The target is a DUF3617 family protein from Sphingobium sp., and the sequence used here may be one domain of it. The binding site lies on its β-strands, where aromatic and small side chains mix with charged ones.

Target sequence: MMLRVSKAAGFAALVLLCAGAESVAQAPAPTPNAVAALEPGLWEFKEVGRTAAPERHCITSLRELLQPVQPRLSCKHFIAENADDHTAIAYDCAARGQGRTALRVETKRLLRIDSQGVAEGRPFSVRLEARRIGACLAASR

The starting design, a 65-residue minibinder: MDEELKRFENSEDVMKYLRIMAKIEGKFSKKDKKLVKAIEKYLKKNGEKEKLKELKKLKKKSDAA

Co-folded model of the target and the binder:
């Protein structure tokens, strides 16, 4: 009676091996507590201590806040610290890079983000302030 | 000690985490040193010699940082 055979590389087969949990391949790591309390939407990012203009980004998945230099890459996350108002994670994007991000919640709309690593073979170190300014709107000017 | 390992699915993931932390932070934190001890015992017990060699190199790099 092998109703749930888990040999195929399909999404159903990947999670039938043990715990009996159904999940897709590459299931994302649990969202850290501090990040789980935040809202997706339009966030404005400013590099601390620099005069560059802030940049606005539509954040559709809160995991993007933990990879500010490579927000669109699907990377594996490892939680280093998981407090209610602070988290630190390591993330691995394989050949595309890796890094560490510390995120501190000042308010539900104001974050401090420090991230260091290698992106596309180039070292980076950013210190960002991120502020949620509203909802994402299509083609807003 | 085995509590430190519970947040990882396998030894390969622990090694990935430690490589990243060593590269970016240089010196292992107090918490990560506990993880290093736990994975070292696990690797020895399970005969994972190549990972154990790599772990020893990471420890030396961290101690020198």
């Amino acid at each position: 009676m092998m109703l749930r055979v888990s040999k195929a590389a399909g999404f159903a087969a990947l999670v039938l091996l043990c715990a009996g949990a159904e999940s897709v391949a590459q299931a994302p790591a649990p969202t850290p507590n501090a990040v789980a309390a935040l809202e997706p939407g339009l966030w404005e990012f400013k590099e601390v201590g620099r005069t560059a203009a802030p940049e606005r980004h539509c954040i559709t998945s809160l995991r993007e806040l933990l990879q500010p230099v490579q927000p669109r890459l699907s990377c594996k996350h490892f939680i280093a610290e998981n407090a209610d108002d602070h988290t630190a994670i390591a993330y691995d994007c394989a050949a595309r890079g890796q890094g560490r991000t510390a995120l501190r919640v000042e308010t539900k709309r104001l974050l401090r983000i420090d991230s260091q690593g290698v992106a596309e073979g180039r070292p980076f170190s950013v210190r960002l302030e991120a502020r949620r300014i509203g909802a994402c709107l299509a083609a807003s000017r | 000690m085995d509590e430190e390992l519970k947040r990882f699915e396998n030894s390969e993931d622990v090694m990935k985490y430690l490589r990243i932390m060593a590269k970016i932070e240089g010196k292992f934190s107090k918490k990560d040193k506990k993880l290093v001890k736990a994975i070292e015992k696990y690797l020895k017990k399970n005969g994972e010699k190549e990972k154990l060699k790599e772990l020893k190199k990471l420890k030396k790099k961290s101690d020198a940082a």

All structures and changes in binding described here come from computation, not from laboratory measurement.

The site includes the target's Lys76, Phe78, Ile79, Ala80, Ala90, Asp92, Gln98, Arg100 and Gln116. The binder meets it mainly with an N-terminal loop and its first helix. Each mutant is built from, and compared with, the best design so far, called the reference.

When I24V is introduced, the predicted complex is about as tight as the starting one. Ile24, in the first helix, lies against the target's Gly99, Arg100, Gln116 and Gly117, while the shorter valine keeps only Arg100 and Gln116. The binder shifts and its Ile20 picks up Gly99, which may compensate. The reference stands.

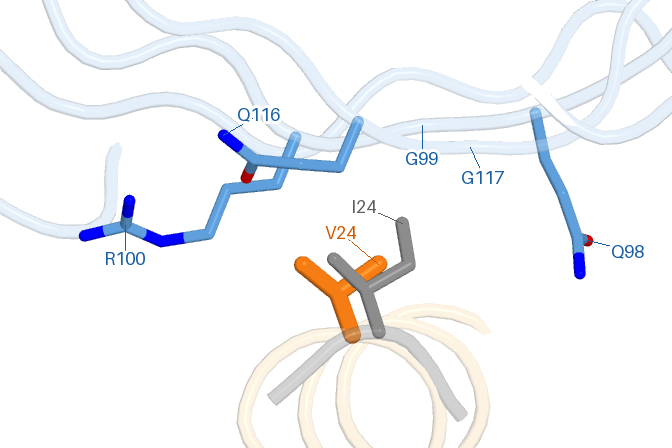
I24V near the target's Gly99, Arg100, Gln116 and Gly117, with the old side chain gray, the new one orange and target residues blue. Here and below, any dashes link polar atoms that lie close in one sampled model; some don't hold up in repeat predictions, and the text doesn't count them.

The M21E mutant is predicted to bind more avidly than the reference. Met21, also in the first helix, rests against the target's Arg100; glutamate keeps that contact and adds a salt bridge. The binder repositions, and its Lys16 pairs with the target's Asp92. Better charge matching plausibly explains the gain, and this mutant becomes the reference.

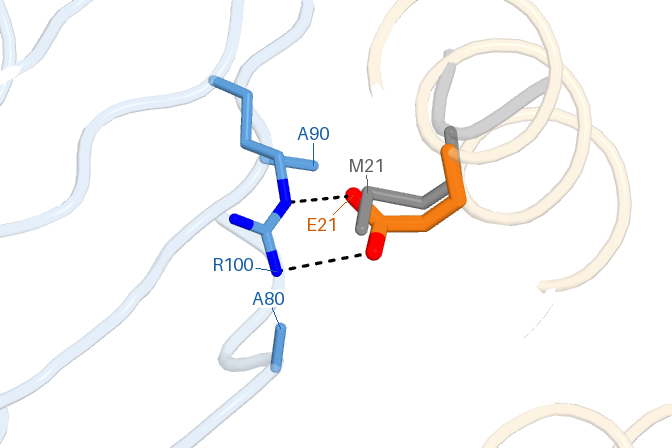
M21E with the target's Ala80, Ala90 and Arg100.

If the binder is given E9I, it is predicted to bind worse. Glu9, in the loop, forms a salt bridge with the target's Lys76, whereas uncharged isoleucine only grazes Ala80. The binder moves, gaining helix contacts, but its Arg7 loses a hydrogen bond to the target's Ile79 backbone and its Phe8 leaves the target's Phe78. The glutamate may help hold the loop in place, and it stays.

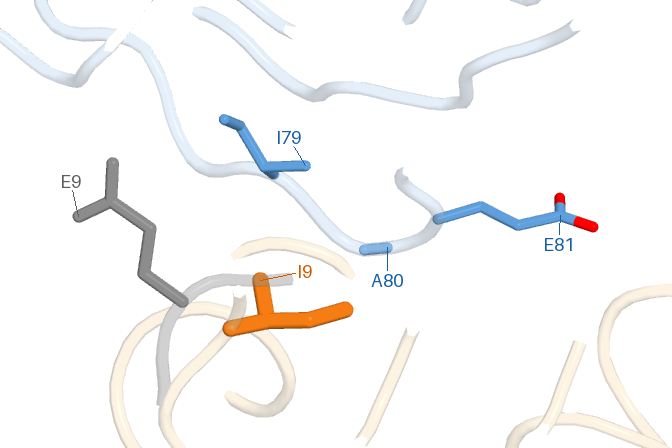
E9I near the target's Ile79, Ala80 and Glu81, with the old binder laid onto the new pose.

One would expect the E21W mutant to bind far more weakly than the reference. Tryptophan cannot form the salt bridge to the target's Arg100, and its bulk may fit poorly. No reliable binding arrangement emerges, so the change is dropped.

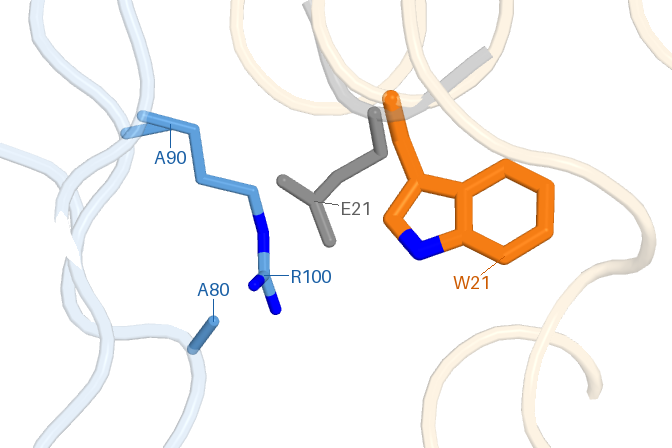
E21W laid onto the earlier pose, with the target's Ala80, Ala90 and Arg100.

With K16T, the modelled complex is tighter. Lys16, in the first helix, touches the target's Phe78 and forms a salt bridge with Asp92; threonine sits against both without the charge pair. A compact side chain may fit better here, and exposed salt bridges often contribute little. This mutant is the new reference.

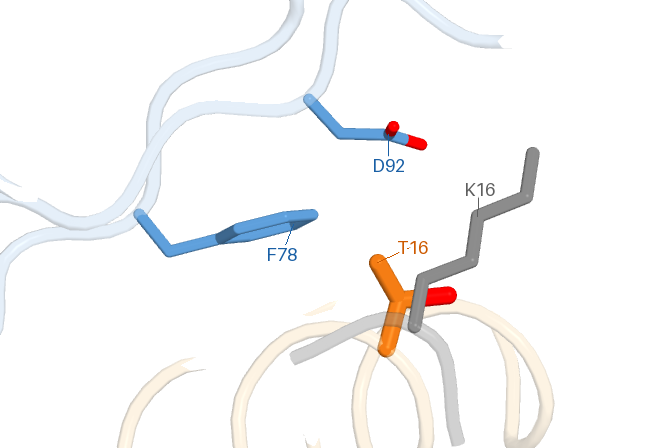
K16T with the target's Phe78 and Asp92.

The R7M mutant is predicted to bind far less avidly. Arg7, in the loop, hydrogen-bonds to the backbone of the target's Ile79, and methionine's side chain has no donor to offer. The prediction cannot place the mutant with confidence, and arginine stays.

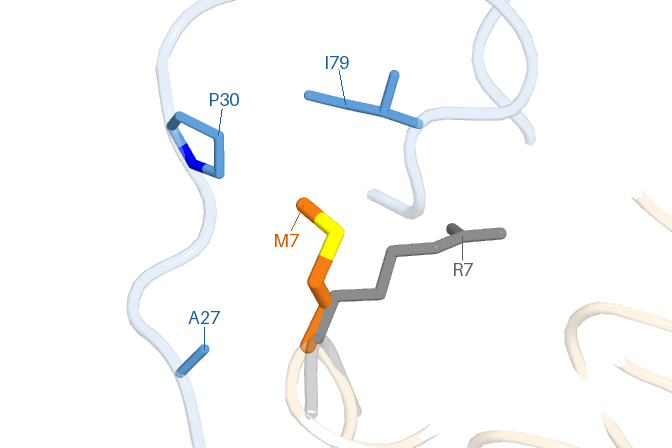
R7M laid onto the earlier pose, with the target's Ala27, Pro30 and Ile79.

Given F8T, the binder is expected to bind much worse. The loop's Phe8 lies against the target's Phe78, and small, polar threonine probably cannot replace that aromatic contact. The binding arrangement becomes uncertain, and the change is discarded.

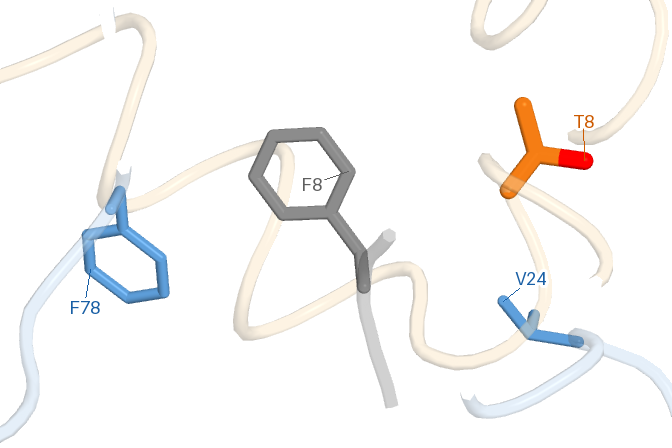
F8T laid onto the earlier pose, with the target's Val24 and Phe78.

The E21M mutant would be expected to bind more weakly. Methionine still touches the target's Arg100 but loses the salt bridge. This reversal, now with Thr16 in the binder, supports the value of the charge itself, and Glu21 remains.

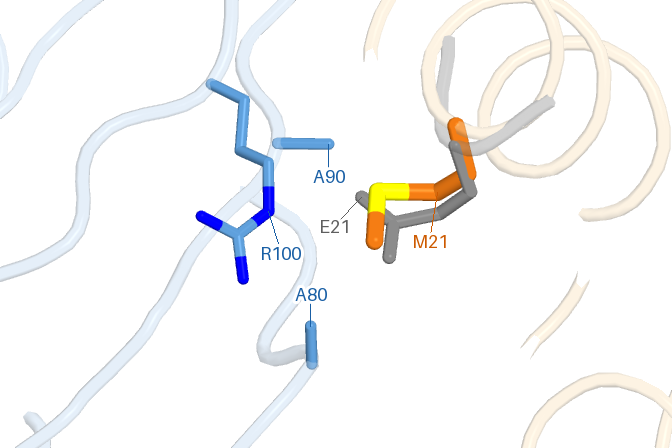
E21M with the target's Ala80, Ala90 and Arg100.

When E21M, K23N and Y42L are introduced together, the predicted complex is weaker. The salt bridge from position 21 is again lost. Lys23 brushes the target's Gln98 and Val118, asparagine only Gln98, and position 42, in the second helix, has no lasting contact either way. The binder's Ile20 gains the target's Asp92, and its Lys31 hydrogen-bonds to the target's Ala80 backbone. E21M alone could account for the decline, so the other changes cannot be judged. None is kept.

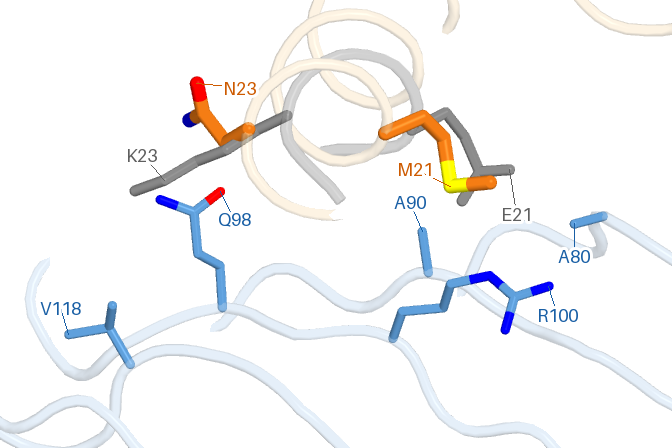
E21M and K23N with the target's Ala80, Ala90, Gln98, Arg100 and Val118.

The M1Q mutant is predicted to bind about as well as the reference. Neither residue at this end of the chain engages the target consistently, and the reference is unchanged.

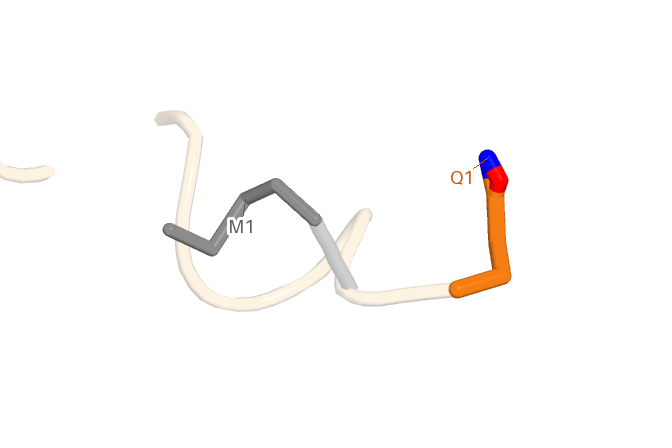
M1Q, with the old binder laid onto the new pose and no target residue close enough to draw.

If the binder is given Y42F, it is expected to bind no differently. The change removes a hydroxyl from a second-helix residue that has no persistent hold on the target before or after. Tyrosine stays.

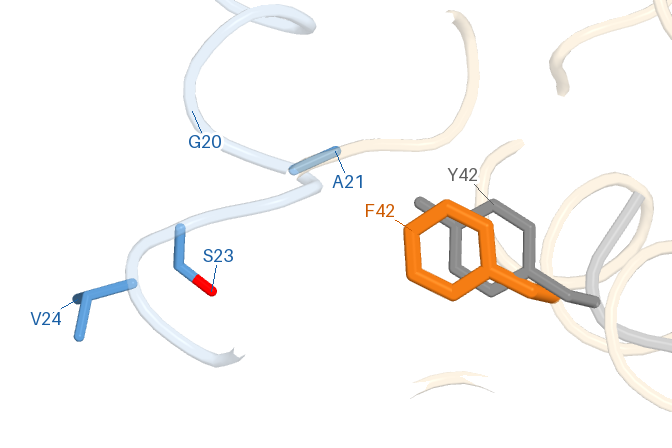
Y42F with the target's Gly20, Ala21, Ser23 and Val24.

One would expect the E25N mutant to bind about as tightly as the reference. Glu25, in the first helix, forms a salt bridge with the target's Arg100, while asparagine merely touches it. That bridge seems dispensable, perhaps because the binder's Glu21 already pairs with the same arginine. The change is not adopted.

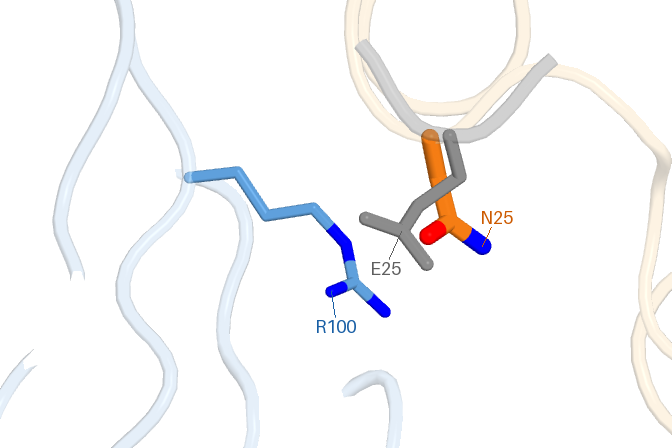
E25N with the target's Arg100.

With R7W, the modelled complex is far weaker. Arginine's hydrogen bond to the target's Ile79 backbone gives way to a binder with no dependable placement. As with methionine, a largely nonpolar side chain seems a poor substitute for arginine's flexible, charged hydrogen-bond donor, and the change is dropped.

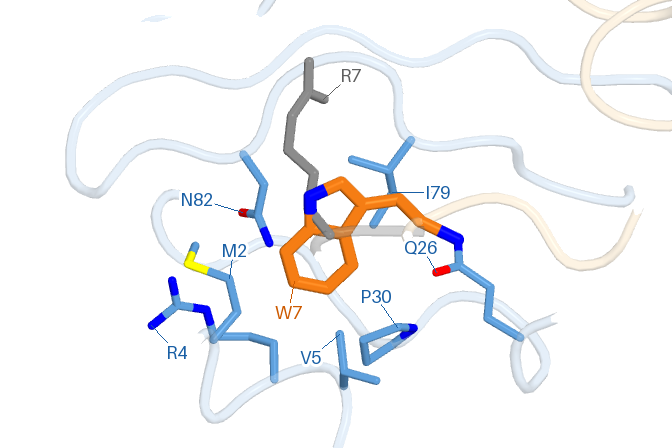
R7W with nearby target residues, including Pro30, Ile79 and Asn82.

The D13W mutant is predicted to bind far less avidly. Asp13, in the first helix, touches the target's Lys76 and Phe78 and forms a salt bridge with the lysine. Tryptophan removes the charge and may crowd this spot. The mutant finds no convincing fit, so aspartate stays.

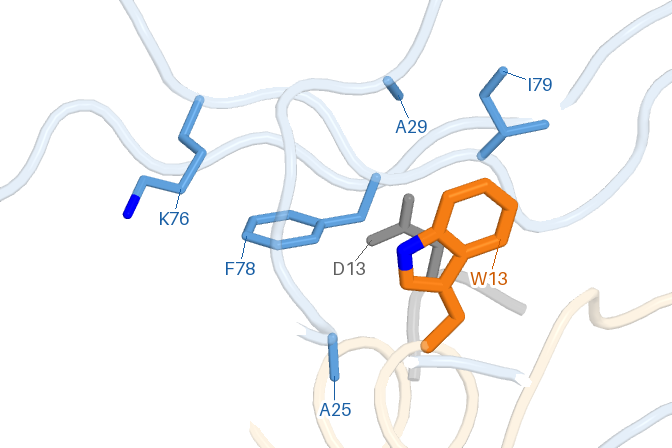
D13W with nearby target residues, including Lys76, Phe78 and Ile79.

Given F8W, D13E and I24T together, the binder is predicted to bind much worse. The changes enlarge the ring facing the target's Phe78, lengthen the acid facing Lys76, and put a polar group beside Arg100 and Gln116. With no trustworthy structure and none of these changes tested alone, the cause is unresolved. All are discarded.

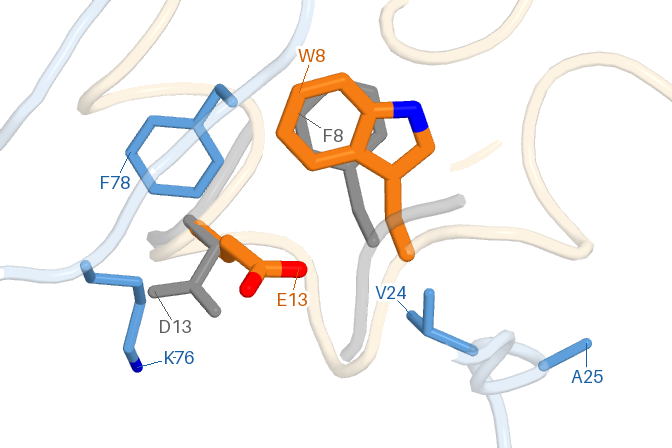
D13E and F8W laid onto the earlier pose, with the target's Val24, Ala25, Lys76 and Phe78.

One would expect the mutant combining E9D, D13Y and Y17W to bind far more weakly. In this reference Glu9 only grazes the target's Lys76, Asp13 pairs with it, and Tyr17 covers the target's Phe78, Ala80 and Ala90. The mutant cannot be placed reliably. Losing the charge at 13 would fit the D13W result, but any of the changes could contribute, and none is kept.

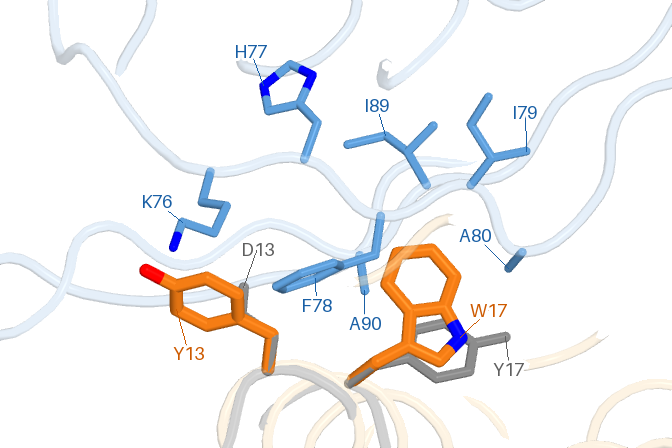
Y17W and D13Y laid onto the earlier pose, with target residues including Lys76, Phe78, Ala80 and Ala90.

When E25L is introduced, the predicted complex is tighter. Leucine gives up the salt bridge but still lies against the target's Arg100, while the binder's Ile24 loses touch with the target's Gly99. Since asparagine brought no gain, removing the charge is probably not enough; leucine may suit the arginine's hydrocarbon stem, and it also favors helices. This mutant becomes the reference.

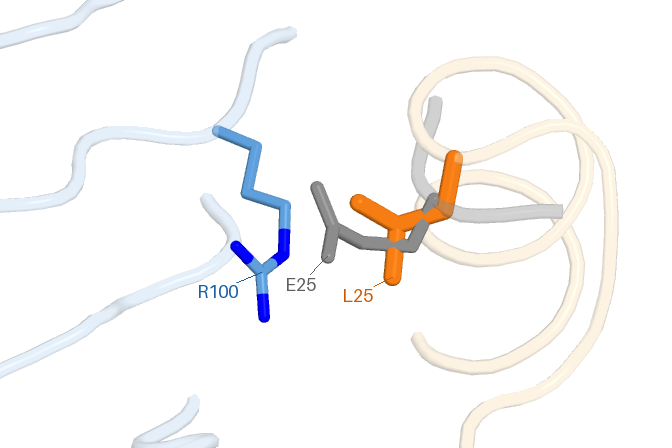
E25L with the target's Arg100.

The mutant combining M15L, L35V and Y42K is predicted to bind more avidly than the reference. Position 15 is in the first helix and the others are in the second, and none holds the target consistently before or after. The contacts therefore do not explain the gain, and no single change can be credited. All are carried forward.

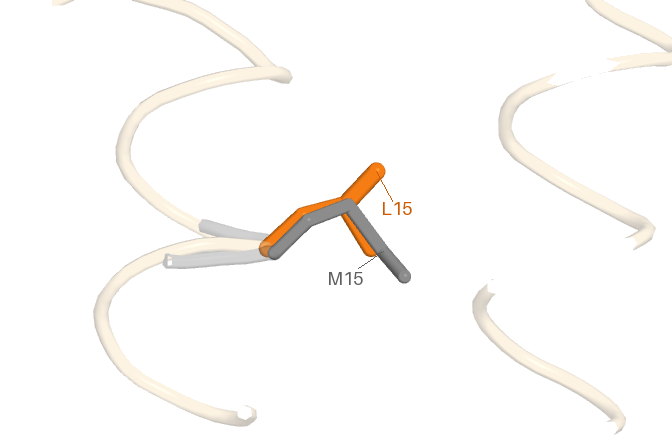
M15L, with no target residue close enough to draw.

This last mutant is the best overall, with a confidently modelled interface and far better predicted binding than the start. It carries M15L, K16T, M21E, E25L, L35V and Y42K.

Final sequence: MDEELKRFENSEDVLTYLRIEAKILGKFSKKDKKVVKAIEKKLKKNGEKEKLKELKKLKKKSDAA

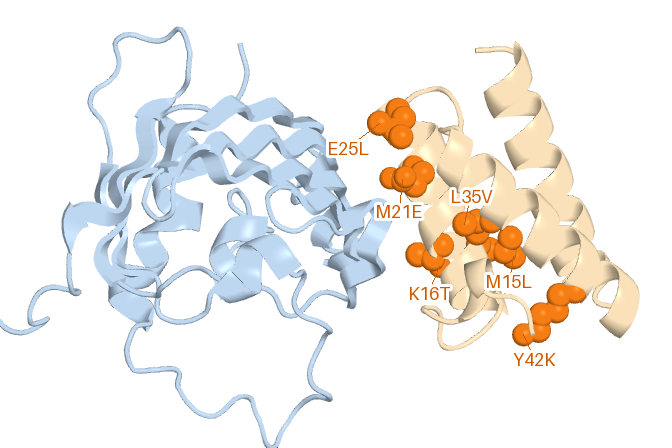
The final complex, with the target pale blue, the binder pale orange and side chains that differ from the start as orange spheres.

Around the target's Lys76, Phe78 and Ile79, the predictions favor a binder with arginine at 7 to hydrogen-bond with the backbone, phenylalanine at 8 against the target's ring, and acids at 9 and 13 facing the lysine. They prefer compact threonine to lysine at 16. The binder's Tyr17 and Ile20 cover the middle of the site around the target's Ala90, though neither was varied alone.

At the target's Arg100, the predictions favor glutamate at 21 for the salt bridge, leucine at 25 and a branched nonpolar residue at 24. They argue against nonpolar replacements at 7, 9 and 21, a small polar residue at 8, and a bulky aromatic at 13.